Biochemist: The target is bacterial integration host factor subunit beta: MSNVTKKNLVEMISNRTGLTQVDTKIIVENLLETISRFLQTGKNIEIRGFGRFKVKKKKSRIARNPRTGATVQVVEGFKPVFEASKELKKRVNDKVTSGENASSLTSPAEQNSAKPGEPIY

The starting minibinder, 80 residues long, is: SSADRFIAMYAKFLHGLAQSPEGSEFARMFLRNIAKYIIGNPRIRKFFKRVLEDLKKLAKPDEKEAQKVIKLLEEIVNAQ

Where does it sit?

Structural biologist: Its three helices cover a largely hydrophobic surface, including the target's helical I26, I27, L31 and F38 and strand residues I45 and I47. Target D23, N30 and R48 offer polar contacts. All structures and binding outcomes here are computer predictions, not measurements.

Biochemist: Each round builds on the parent, the best design so far. How's binding affected by R5V?

Structural biologist: It isn't, really, in the prediction. Neither side chain at this helix 1 position holds a steady target contact. The parent stays.

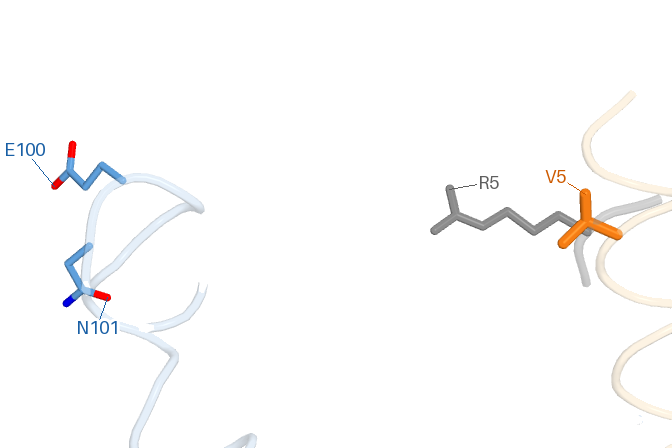
R5V with target E100 and N101, showing the old side chain in gray, the new in orange and target residues in blue. Only one of the repeated predictions is pictured each time, with dashes for its possible hydrogen bonds; the text goes by what most predictions agree on, which may be fewer bonds.

Biochemist: Is the F13Y, F47D variant a weaker or stronger partner?

Structural biologist: Weaker, the model suggests, so both are dropped. The parent's F13 rests against target I47, and its F47 against target T17 and L19. The variant can't be placed reliably. A carboxylate beside leucine could be costly, but neither replacement is isolated.

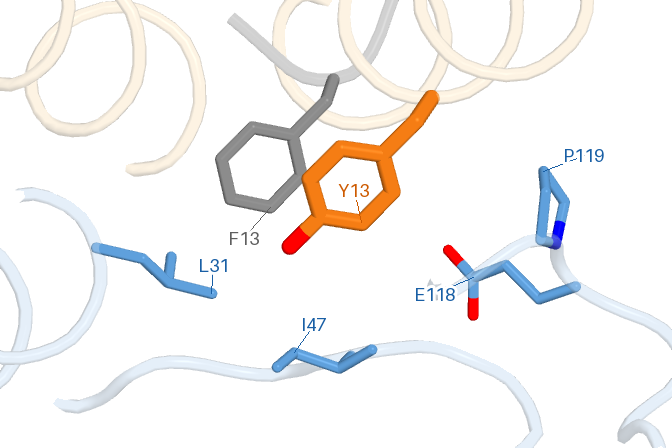
F13Y with target L31 and I47.

Biochemist: What's G16W likely to do to binding?

Structural biologist: The prediction is diminished binding, so glycine stays. In helix 1 it grazes target E46 and R48. Tryptophan may not fit there, though the variant's placement is too uncertain to tell.

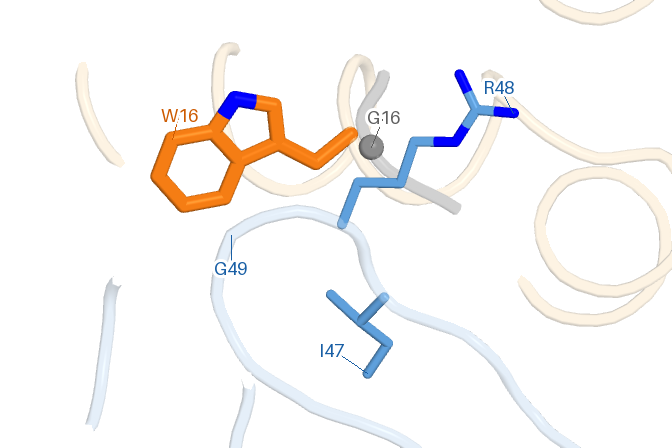
G16W with target I47, R48 and G49.

Biochemist: With I34Y and I44H, is binding tightened or loosened?

Structural biologist: Loosened, as modelled, and neither is kept. Binder I34 lies against target I26 and I27, and binder I44 against target D23. No dependable arrangement emerges afterward; perhaps one or both of the larger, more polar rings fit poorly.

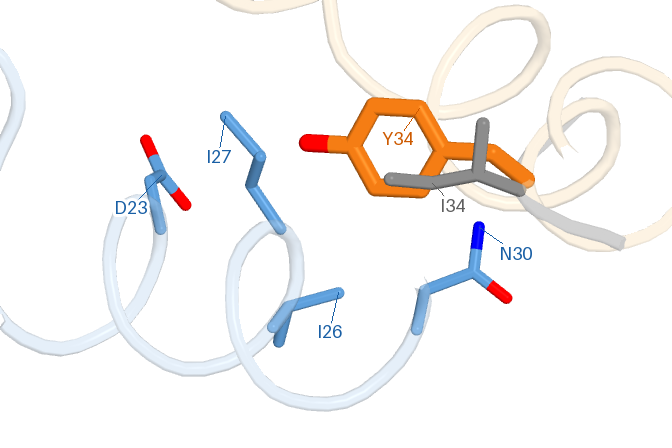
I34Y with target I26 and I27.

Biochemist: Verdict on F30Y?

Structural biologist: Predicted beneficial, giving a new parent. Either ring, on helix 2, contacts target N30, L31 and T34, and a hydroxyl plausibly suits that partly polar patch. Elsewhere, binder I44 gains target I26, while binder R43 and F47 lose target T20 and T17, respectively.

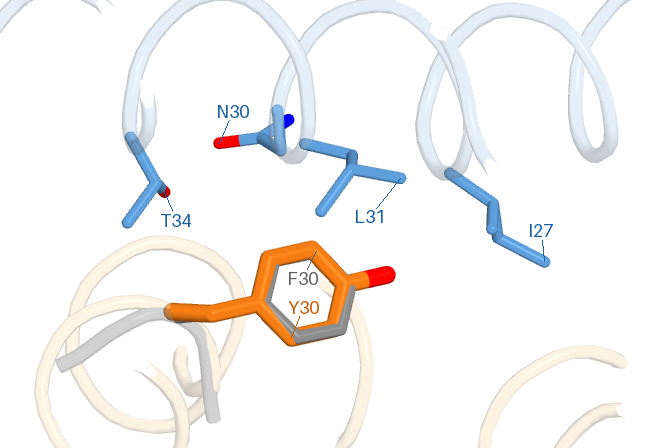
F30Y with target N30, L31 and T34.

Biochemist: Should I prioritize S2G when choosing which binders to make?

Structural biologist: No particular reason; computed binding is about unchanged, so serine stays. Its hydrogen bond to the backbone of target R16 gives way to a glancing contact, suggesting that bond is dispensable.

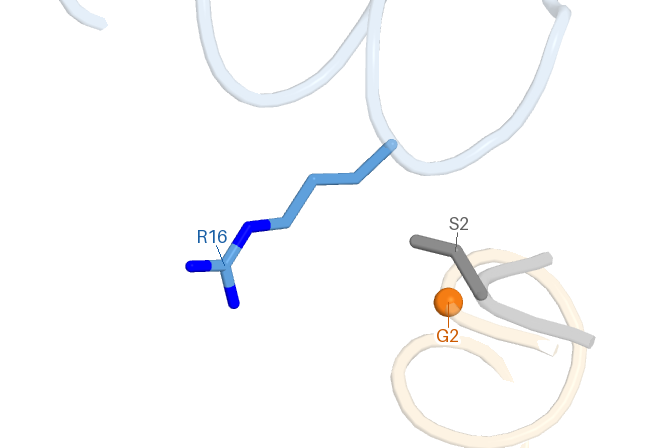
S2G with target R16.

Biochemist: How's binding affected by N33R?

Structural biologist: Positively, in the model, and it carries forward. Asparagine on helix 2 hydrogen-bonds to target T34 and R37. Arginine instead bonds to target N30 and lies along target E33 and R37, despite the latter's like charge. Leaving the old arrangement may matter as much as making the new one.

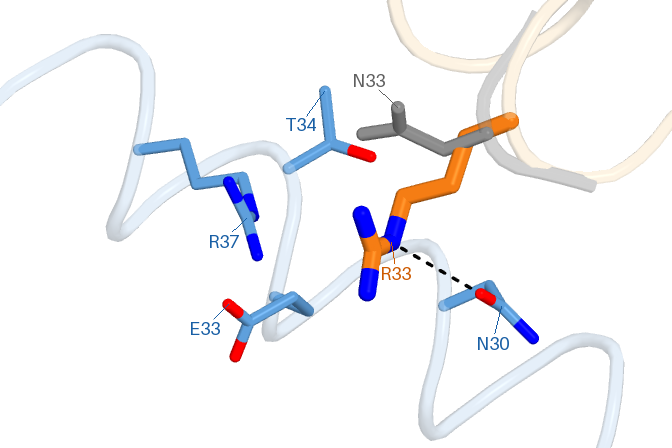
N33R with target N30, E33, T34 and R37.

Biochemist: Does M9G with Y10F make a weaker or stronger partner?

Structural biologist: Stronger, by prediction, so both helix 1 replacements join the parent. Binder M9 touched target G117 and E118, and binder Y10 skimmed target I27 and L31. Neither new residue has a persistent contact, so the contacts don't explain the gain.

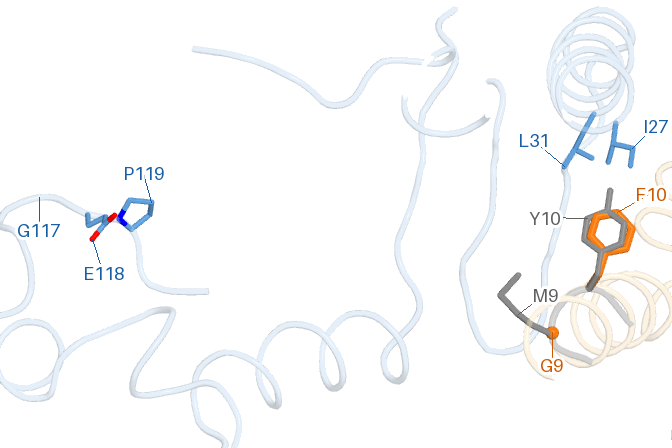
M9G and Y10F with target I27, L31, G117 and E118.

Biochemist: What are Q19G and R33N together likely to do?

Structural biologist: They're expected to diminish binding, so the parent stands. Glycine gives up a faint contact with target R48. Asparagine trades target N30 and E33 for its earlier bonds to T34 and R37, while binder I34 picks up target N30. Undoing N33R could account for the drop, though Q19G may contribute.

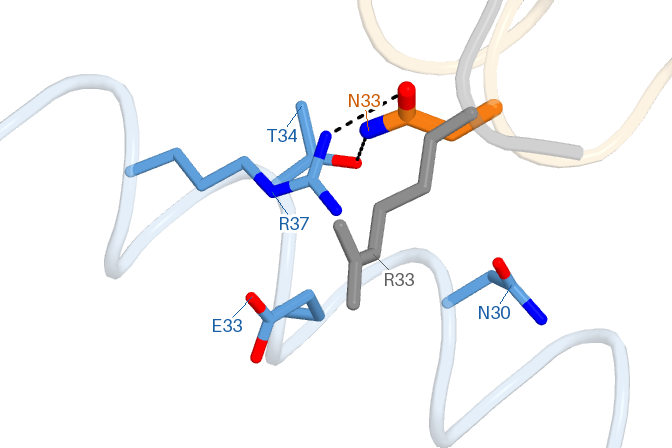
R33N with target N30, E33, T34 and R37.

Biochemist: Do R33Q and R43L tighten or loosen binding?

Structural biologist: Loosen it, by the look of the prediction, and both are set aside. Glutamine bonds to target T34 and R37, as asparagine did. Leucine, on helix 3, loses the salt bridge to target D23, only brushing it and L19. Either change could be responsible.

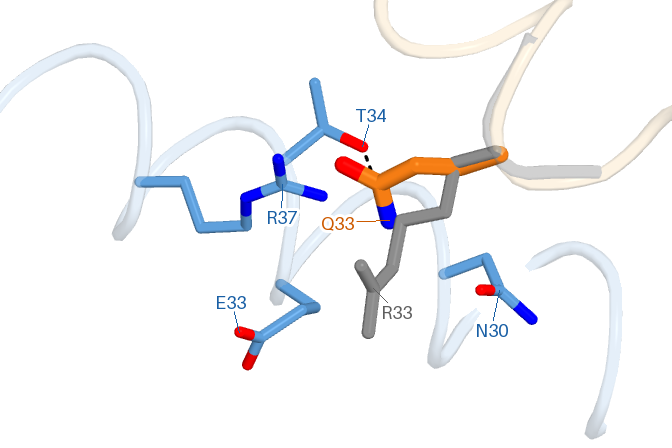
R33Q with target N30, E33, T34 and R37.

Biochemist: Verdict on R33A with R43E?

Structural biologist: Neutral, as computed, leaving the parent in place. Alanine scarcely reaches target N30 and T34, glutamate forfeits the bridge to target D23, and binder L17 loses target I47. Apparently neither arginine is essential. That hints that amides at binder position 33 are a liability, for reasons the contacts don't reveal.

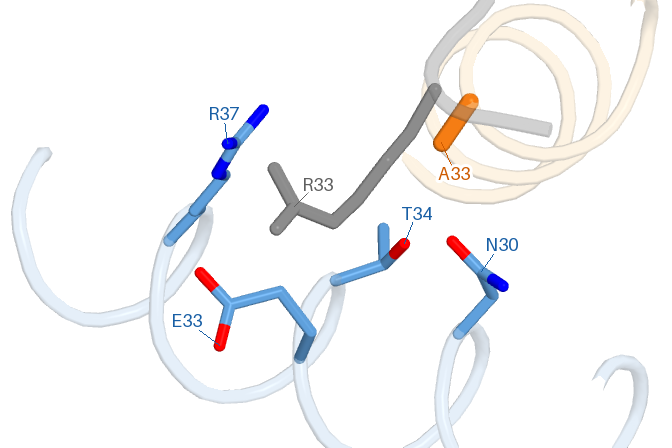
R33A with target N30 and T34.

Biochemist: Should I prioritize N41R?

Structural biologist: No particular reason; predicted binding holds level, and asparagine remains. This loop residue swaps a hydrogen bond with target D23 for a salt bridge and adds contact with target I26. But binder R43 loses its own bridge to that aspartate and meets target T20, so the changes may cancel.

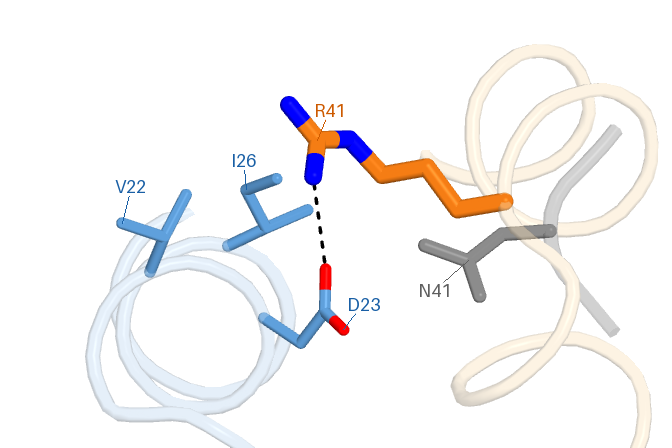
N41R with target D23 and I26.

Biochemist: How does Y37I affect binding?

Structural biologist: Negatively, according to the model, so tyrosine is retained. Both side chains reach target I26 from helix 2, though a broad ring may cover it better. Binder R5 also ends up near target R16, a possible repulsion.

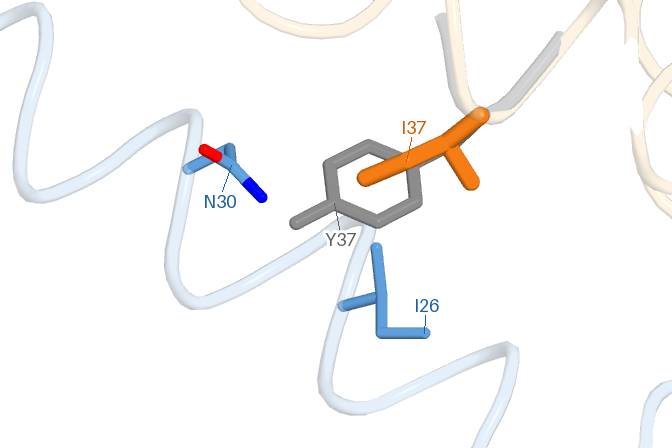
Y37I with target I26 and N30.

Biochemist: Is the F13Y, R33K variant weaker or stronger?

Structural biologist: Apparently neither, in predicted binding, so the parent continues. Tyrosine keeps target I47, exchanges L31 for F50 and hydrogen-bonds to target R91. Lysine stays against target N30 and E33, near R37, without arginine's hydrogen bond. Binder R5 again approaches target R16. Tolerance of tyrosine here casts suspicion on F47D earlier, although the parents differ.

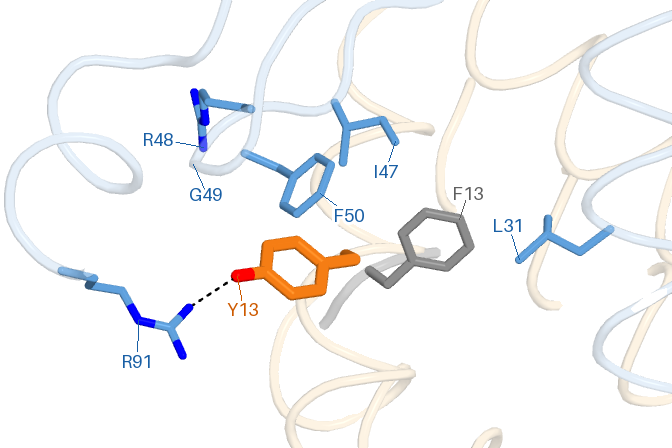
F13Y with target L31, I47, F50 and R91.

Biochemist: What's E22I with F26V likely to do?

Structural biologist: Likely enhance binding, the model says, and both helix 2 replacements are adopted. Glutamate hardly reached target F38 and N44, whereas isoleucine leans on target K43. Valine keeps target F38 and I45 but gives up L31, T34 and I35.

The smaller side chain may let the binder settle differently: its F13 gains target F50, its Q19 bonds to target R48, and its I34 shifts from target I26 to N30. Meanwhile binder E25 loses its salt bridge to target K43, and binder R33 leaves target E33. Neither replacement can be credited alone.

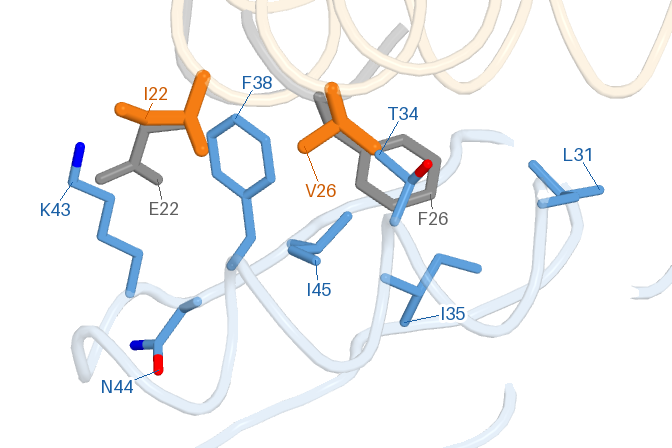
F26V and E22I with target L31, F38, K43 and I45.

Biochemist: With N41L, is binding tightened or loosened?

Structural biologist: Seemingly neither, as modelled, so it isn't kept. Leucine loses the hydrogen bond to target D23, merely grazing it and I26. Binder I44 gains target I26, and binder I22 loses target K43. The loop position looks tolerant.

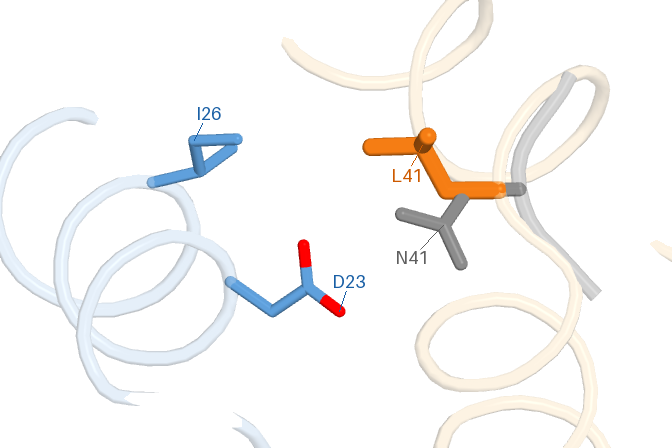
N41L with target D23 and I26.

Biochemist: Which design ranks best overall?

Structural biologist: The one carrying M9G, Y10F, E22I, F26V, F30Y and N33R. Its predicted binding is far better than the start's, with a confidently modelled interface: SSADRFIAGFAKFLHGLAQSPIGSEVARMYLRRIAKYIIGNPRIRKFFKRVLEDLKKLAKPDEKEAQKVIKLLEEIVNAQ

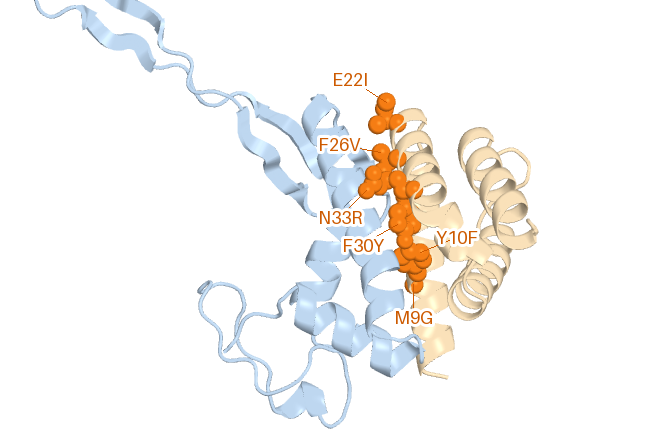
The final complex, with the target pale blue, the binder pale orange and side chains that differ from the start as orange spheres.

Biochemist: So what does this target want from a binder?

Structural biologist: The predictions favor broad hydrophobic coverage. On helix 1, binder F6 covers target I13 and T17, binder F10 now reaches target I27, and binder F13 and L17 meet target I47. On helix 2, binder V26 and M29 cover target F38. On helix 3, binder F47 and F48 meet target I27. Several of these were never varied, so their importance is inferred from the structure.

Along the binder, the predictions prefer tyrosine at 30, which in the best design hydrogen-bonds to the backbone of target I27, and tyrosine over isoleucine at 37. They favor I22 paired with V26, G9 paired with F10, and glycine at 16, which bonds backbone to backbone with target R48. Arginine suits binder position 33, though lysine and alanine pass in combinations, and positions 2, 5 and 41 tolerate the replacements tried.

They disfavor tryptophan at binder position 16 and asparagine, perhaps also glutamine, at 33. Aspartate at 47 and polar rings at 34 and 44 are suspect too, on evidence from paired replacements only.